Q: What is the target, and where does the binder sit on it?

A: It is a carboxymuconolactone decarboxylase family protein from unclassified Sorangiineae, possibly a single domain of it. The site is formed by several helices and neighboring loops, and the binder, a 66-residue minibinder, lays its second helix across it.

Q: The target's sequence is: MPIQTGFVVHTAETAPEGSRPFLVGAKEQFGFVPAPMAKMASSPTVLESFLSNLPIFEKSSLSPIEREVVVMAVSVYNGCHYCVPMHTAILKRMDAPEDLINALRDGTRIGNPKLQALAEFTRRVLETRGHTGETALGAFFDAGFNQQSALDVVLGVSVFTLTTYAIRMTDAKLDPAFEAFKWTPVSGR

The starting design is: MKKIKFPGAEGADLQAEYDKVVKEVEEFEEKYGDDDDDDAKAVVKYVYQQEAYGIYLKYLRRKRAQ

Folding the sequences together gives this model.
């Protein structure tokens, strides 16, 4: 018989005890449990870590648009079918330029040089697993960033690697609220 | 969206913040209603709900901190 590998879609009633308050609150506020939370709920520590790290990243030195550039760069790099649509929606709510949104989703050049440098540095961190090298770091500083920003990018990479890995591993389904922004990873990813 | 109470000293400042977000959601829903299929309006509502949920999470952390 085949081994069952599918991850449970939890409700507040089925979830491990440590996850239940998070799912109860989500259902009360959203009217449903978002698919990533329903999947992460098998691990109360993963779910809590996910929910705790988001407000910490929001305190970073990066502006709101800069934070979304980092998040989208990680989400596209890791091929997260849920994260890209959701953060597309966030960028649209912020009235971000459509050409910026398209460049982020497609992995193409961003017209704004500072935001392009941020996206490039974020991808460099991911590709090297942190061993960015002096040339990449120097280019990032030349674009107007600093050591605090570099470490804040590492924070964003950490938060959204946890997020994208958990969503992809569990195959969390895209919630209907984000269907208009559906995104498919590059072939083979 | 259900309205939540945050009893006790650890919830007092959060109640005011939460009630403001709930009012914003109610004003948004009154202006646009539930009768359209516009995905952009659903996304805006979800963003407000995320704010309310964030306040709930602050309360939950305070309760768990003993």
């Amino acid at each position: 018989m085949p081994i069952q590998t599918g991850f449970v879609v939890h409700t507040a009633e089925t979830a491990p005890e440590g996850s239940r308050p998070f799912l109860v609150g989500a259902k009360e506020q959203f009217g449903f449990v978002p698919a990533p939370m329903a999947k992460m709920a098998s691990s109360p520590t993963v779910l809590e870590s996910f929910l705790s790290n988001l407000p910490i990243f929001e305190k970073s030195s990066l502006s709101p648009i800069e934070r979304e550039v980092v998040v989208m760069a990680v989400s596209v790099y890791n091929g997260c079918h849920y994260c890209v649509p959701m953060h597309t929606a966030i960028l649209k709510r912020m009235d971000a330029p459509e050409d910026l949104i398209n460049a982020l989703r497609d992995g193409t050049r961003i017209g704004n040089p500072k935001l392009q440098a941020l996206a490039e540095f974020t991808r460099r961190v991911l590709e090297t697993r942190g061993h960015t090298g002096e040339t990449a770091l120097g280019a990032f500083f030349d674009a107007g960033f600093n050591q605090q920003s570099a470490l804040d990018v590492v924070l964003g990479v950490s938060v959204f690697t946890l997020t994208t890995y958990a969503i992809r591993m569990t195959d969390a389904k895209l919630d209907p609220a984000f269907e208009a922004f559906k995104w498919t990873p590059v072939s083979g990813r | 969206m259900k309205k939540i109470k945050f009893p006790g000293a650890e919830g007092a400042d959060l109640q005011a913040e939460y009630d403001k977000v709930v009012k914003e959601v109610e004003e948004f829903e009154e202006k646009y209603g539930d009768d359209d299929d516009d995905d952009a309006k659903a996304v805006v509502k979800y963003v407000y709900q995320q704010e309310a949920y964030g306040i709930y999470l602050k309360y939950l952390r305070r309760k768990r901190a003993q």

How much is known about this pair?

A: All structures and outcomes here are computed, and none has been checked by experiment.

Q: What does L60S/R64K do to the starting design?

A: The mutant is a poorer predicted binder. In the starting design, Leu60 on the second helix rests against the target's Pro21 and Phe22, and Arg64 forms a salt bridge with the target's Glu48. Serine offers little nonpolar surface, and lysine keeps the charge but loses the guanidinium group. Either could matter, and the mutant has no reliable modelled placement. The starting design remains the working design, the best so far and the basis for the next mutant.

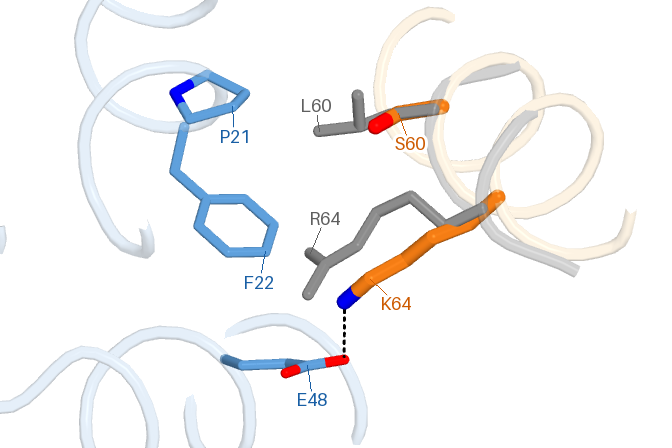
L60S/R64K beside the target's Pro21, Phe22 and Glu48, with old side chains gray, new ones orange and target residues blue. In every panel, a dashed line is a polar contact in that particular model; the text goes by what most predictions agree on, which may be fewer bonds.

Q: What about Y56D, on the same helix?

A: It is a far poorer predicted binder. The binder's Tyr56 lies over the target's Gly25 and hydrogen bonds to the backbone of Pro21. Glycine leaves a flat patch that a ring can cover, which a short, charged aspartate probably cannot do. The mutant's position on the target is uncertain.

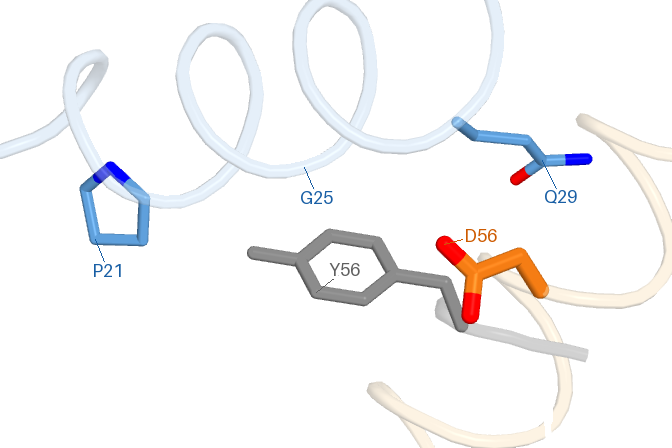
Y56D with the target's Pro21, Gly25 and Gln29.

Q: And Y56H?

A: This too is a poorer predicted binder, though the drop is smaller than with aspartate. Histidine keeps a ring, but a smaller, more polar one that may cover the target's Gly25 less well. Again there is no dependable structure to inspect, and Tyr56 stays.

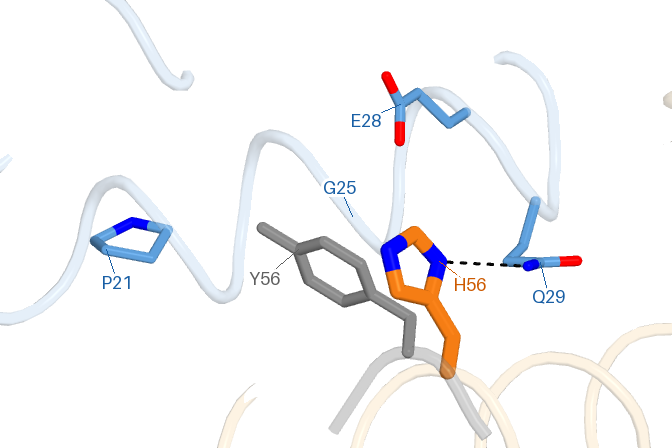
Y56H with the target's Pro21, Gly25, Glu28 and Gln29.

Q: How does V44T/V47F fare?

A: It is a far better predicted binder and becomes the working design. Both valines, on the second helix, lean on the target's Arg93. Thr44 only grazes that residue, but Phe47 keeps the contact and extends to Met86, Ile90 and Phe178. The binder's Tyr46 also picks up the target's Ala177. The likely explanation is that the ring fills a hydrophobic pocket beyond valine's reach, although neither mutation is made alone.

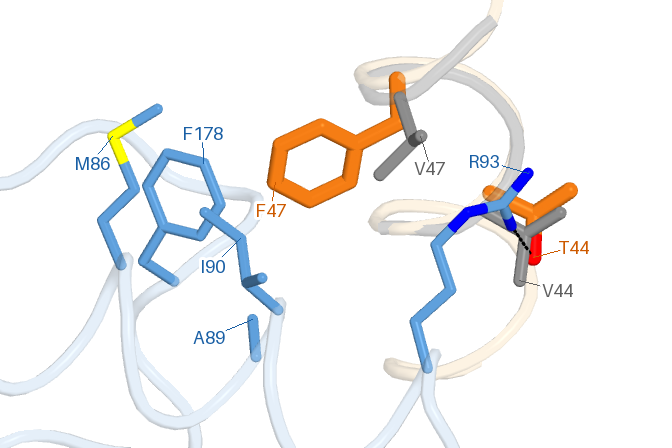
V44T/V47F with the target's Met86, Ala89, Ile90, Arg93 and Phe178.

Q: What happens with A52Q?

A: The result is a poorer predicted binder. Ala52, midway along the second helix, just brushes the target's Gln29, whereas glutamine presses against it. Meanwhile the binder's N-terminal loop loses contacts: Met1 leaves Gln29, and Lys2 loses its packing and backbone hydrogen bond with the target's Glu28. The longer side chain may crowd the loop out, so Ala52 is retained.

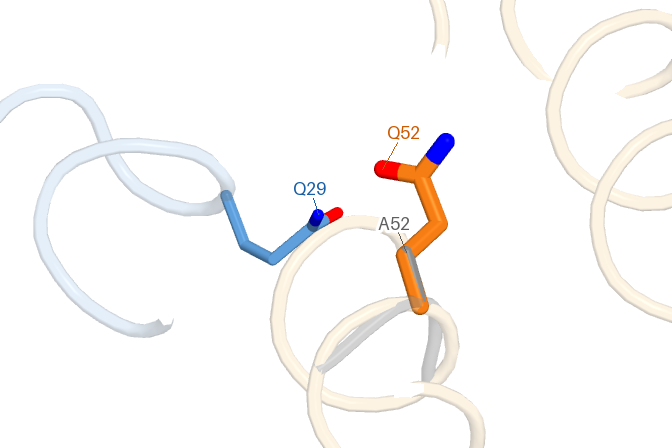
A52Q beside the target's Gln29.

Q: What does F47Y do?

A: It makes a far poorer predicted binder. Tyr47 still meets the target's Arg93 but gives up Met86, Ile90 and Phe178, and the binder's Tyr46 loses the target's Phe32 and Ala177. The only added group is a hydroxyl, which suggests that the pocket lacks either room or a polar partner for it. Phe47 stays.

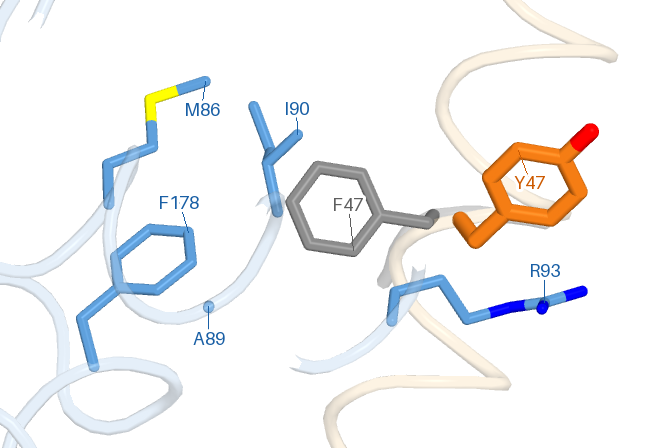
F47Y with the target's Met86, Ala89, Ile90, Arg93 and Phe178.

Q: How about K2H/Y46K?

A: That pair gives a far poorer predicted binder, with no trustworthy placement. In the working design, Lys2 lies against the target's Glu28 and hydrogen bonds through its backbone to Glu28 and Gln29, while Tyr46 nestles among Phe30, Phe32, Ala177 and Phe178. Histidine could in principle keep the backbone bonds, so a charged lysine among the aromatic rings is the likelier cause, though the effects are not separated.

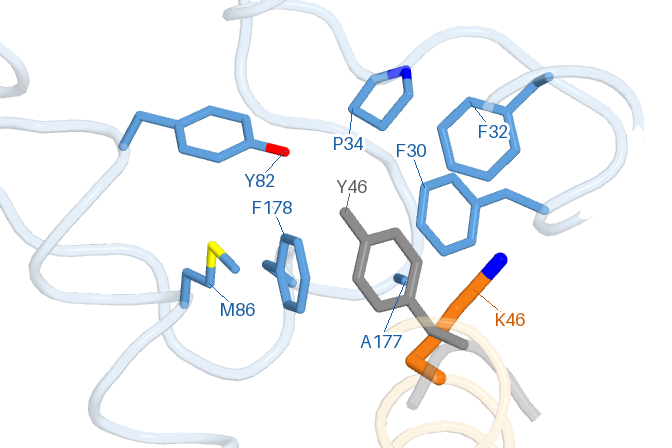
Y46K with the target's Phe30, Phe32, Pro34, Tyr82, Met86, Ala177 and Phe178.

Q: What about Y46W?

A: Tryptophan makes it a poorer predicted binder. Trp46 keeps the target's Phe30 and Phe178 and gains Met86, but lets go of Phe32 and Ala177. The binder's Phe47 loses Met86 and Phe178 as well. The larger ring seems to compete with its neighbor for the same space, and the working design keeps Tyr46.

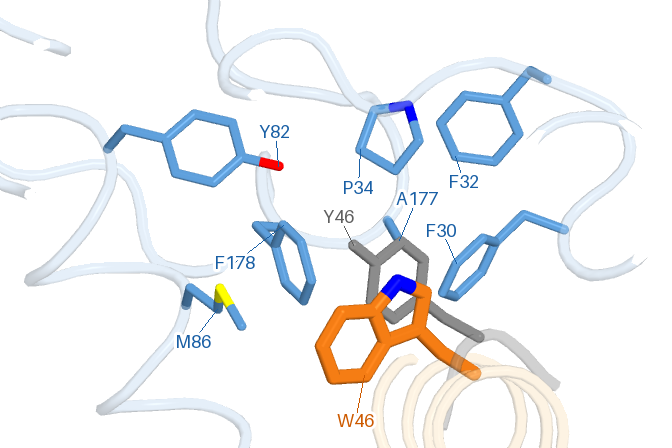
Y46W with the target's Phe30, Phe32, Pro34, Tyr82, Met86, Ala177 and Phe178.

Q: What comes of V43G/Y53V?

A: The mutant is a much poorer predicted binder and cannot be placed with confidence. The binder's Val43 touches the target's Ala89. Tyr53 sits at the center of the interface, against the target's Gly25, Ala26, Gln29, Phe30 and Met37, with a hydrogen bond to the backbone of Phe22. Valine is probably too short to fill that space, and glycine can destabilize a helix, so both may contribute.

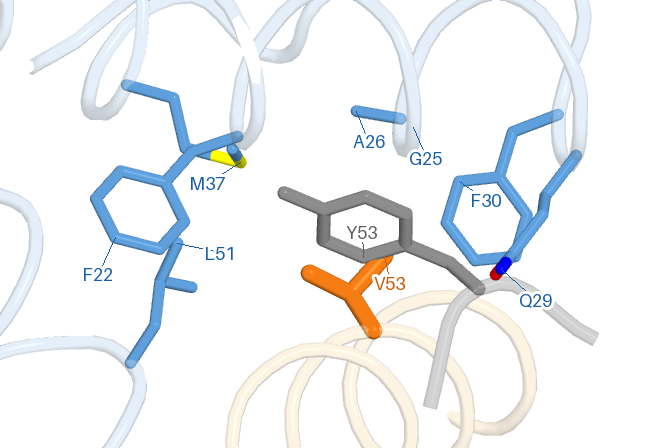
Y53V with the target's Phe22, Gly25, Ala26, Gln29, Phe30, Met37 and Leu51.

Q: And Y53F/Y56F?

A: It is about as good a predicted binder as the working design, which stays as it is. The hydrogen bonds to the target's Phe22 and Pro21 backbones disappear with the hydroxyls. Yet Phe53 keeps the tyrosine's packing and adds the target's Leu51, and Phe56 still covers Gly25. The rings appear to matter more than the hydrogen bonds at these positions.

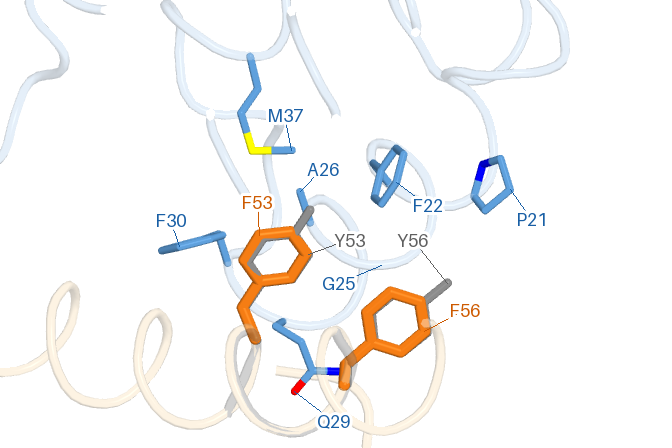
Y53F/Y56F with the target's Pro21, Phe22, Gly25, Ala26, Gln29, Phe30 and Met37.

Q: What is the effect of Q49A?

A: This mutant is a better predicted binder and takes over as the working design. The binder's Gln49 lies against the target's Gln29 and Phe30 and hydrogen bonds to the Phe30 backbone. Alanine keeps only the packing on Phe30, but Tyr46 now reaches the target's Pro34, and Ala52 settles against Gln29. A small, helix-favoring residue may let the helix seat more closely, outweighing the lost hydrogen bond.

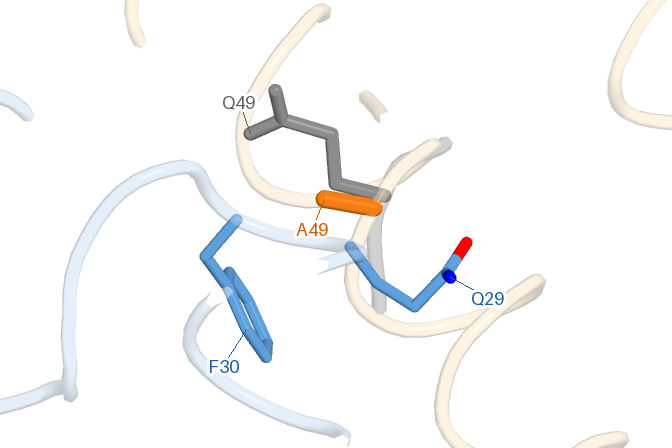
Q49A with the target's Gln29 and Phe30.

Q: Next door, what does Q50K do?

A: It is neither a better nor a poorer predicted binder. Like Gln50, lysine rests on the target's Phe30, and its long chain also reaches Met86, while the binder's Tyr46 slips off Pro34. The gain and loss may cancel, and Gln50 remains.

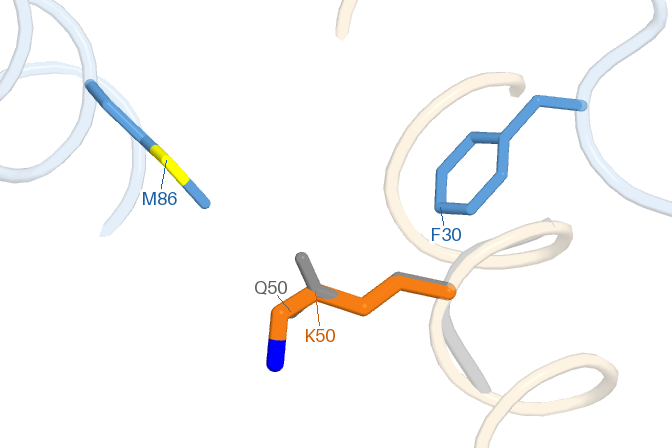
Q50K with the target's Phe30 and Met86.

Q: How does Q50M/L57D turn out?

A: It is a far poorer predicted binder. Met50 keeps the target's Phe30 and adds Met86, but Asp57 scarcely meets Phe22 and Leu51, where Leu57 packs. The binder's Phe47 loses Met86, Arg64 its salt bridge to Glu48, and Lys2 its hydrogen bond to Gln29. New contacts, including a hydrogen bond from Tyr46 to the target's Tyr82, do not compensate. Since lysine at position 50 reaches the same residues harmlessly, suspicion falls on the aspartate facing a nonpolar patch, though it is not isolated.

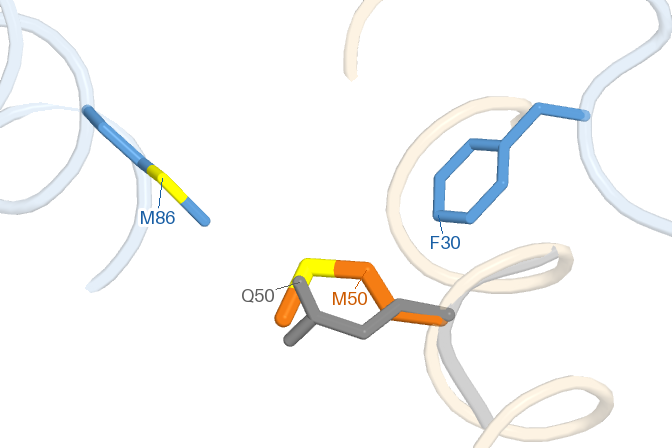
Q50M with the target's Phe30 and Met86.

Q: What about Y46R/F47H?

A: Together they make a far poorer predicted binder. Arg46 keeps the target's Phe30 and Phe178 and hydrogen bonds to Tyr82, but loses Phe32, Pro34 and Ala177. His47 touches and hydrogen bonds to the target's Arg93, abandoning Met86, Ala89, Ile90 and Phe178. The binder's N-terminal loop also loses contacts with Glu28 and Gln29. The new polar bonds apparently cannot replace the hydrophobic packing.

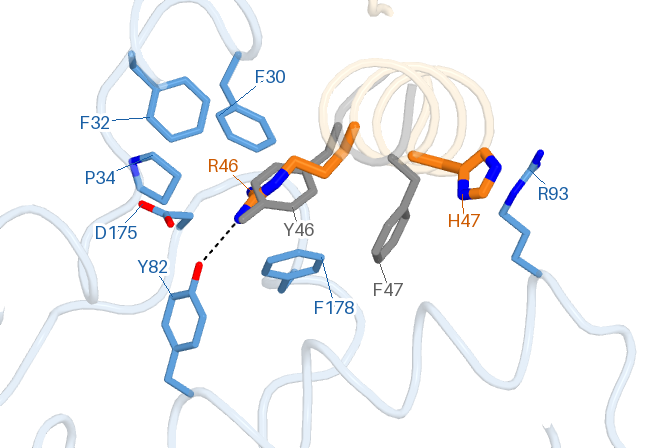
Y46R/F47H with the target's Phe30, Phe32, Pro34, Tyr82, Arg93, Asp175 and Phe178.

Q: What does I4L do, in the N-terminal loop?

A: It leaves an equally good predicted binder, near enough. Ile4 only skims the target's Glu28 and Gln29, and leucine makes firmer contact with Gln29. A nonpolar touch on a polar residue at the rim probably adds little, and Ile4 is kept.

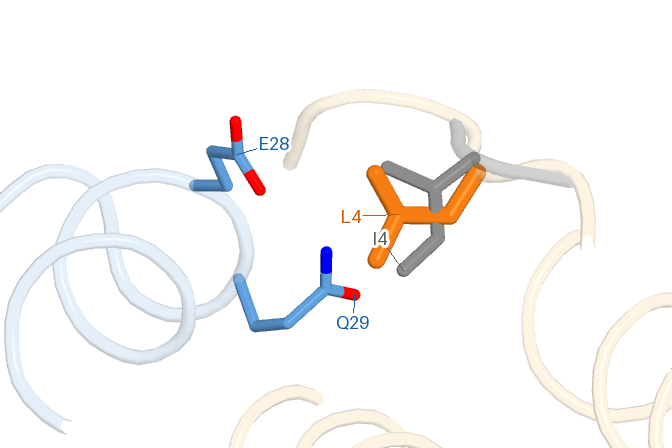
I4L with the target's Glu28 and Gln29.

Q: And the combination I4L/Q50K?

A: As a predicted binder it is again level with the working design, and is not adopted. Each mutation behaves as it does alone: Leu4 meets the target's Gln29, Lys50 adds Met86 to Phe30, and the binder's Tyr46 loses Pro34.

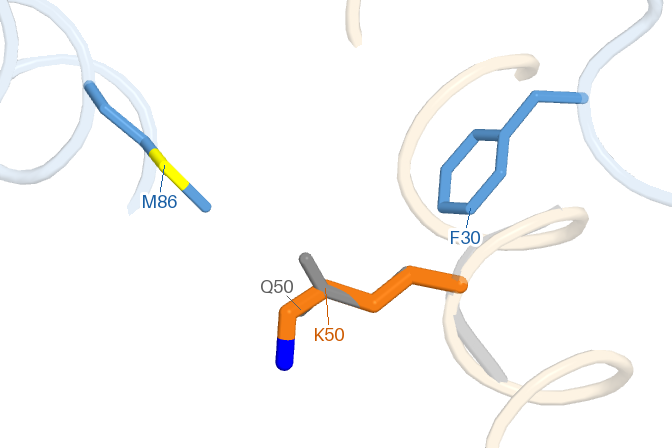
Q50K with the target's Phe30 and Met86.

Q: What happens with K45L?

A: The mutant is a comparable predicted binder, so Lys45 stays. Neither lysine nor leucine at this position on the second helix makes steady contact with the target. The binder's Asp39 loses its touch on the target's Ala180, with no evident cost.

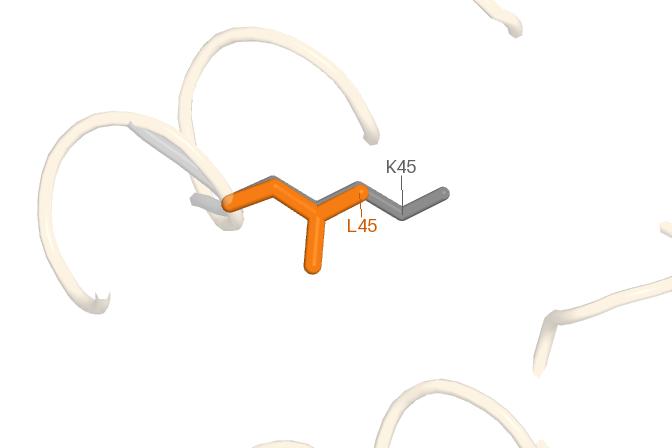
K45L, with no target residue close enough to be drawn.

Q: Which design is best overall?

A: The one carrying V44T/V47F/Q49A. It is a far better predicted binder than the starting design, and its interface is modelled with confidence.

Its sequence is: MKKIKFPGAEGADLQAEYDKVVKEVEEFEEKYGDDDDDDAKAVTKYFYAQEAYGIYLKYLRRKRAQ

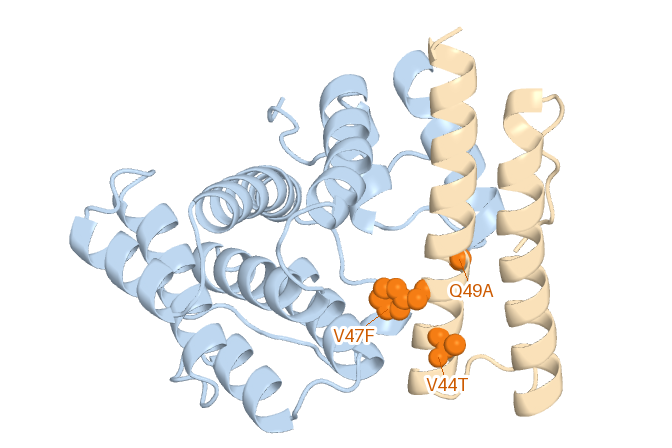
The whole final complex, with the target pale blue, the binder pale orange and the side chains that differ from the start as orange spheres.

Q: What does this target want from a binder?

A: The predictions favor a helix with well-fitted aromatic side chains. Binder position 47 does best with phenylalanine, set against the target's Met86, Ile90 and Phe178, and position 46 with tyrosine, among Phe30, Phe32 and Phe178. Positions 53 and 56 suit either tyrosine or phenylalanine, lying around the target's Gly25. Alanine is favored over glutamine at 49 and 52, where the helix passes Gln29 and Phe30.

Leu57 and Leu60 by the target's Phe22, and Arg64 by Glu48, look worth keeping, although they are changed only in pairs. Positions 4, 45 and 50 allow some variation. The predictions argue against charged or polar replacements on the hydrophobic face, an added hydroxyl at 47, a bulkier ring at 46, and trading nonpolar packing for hydrogen bonds.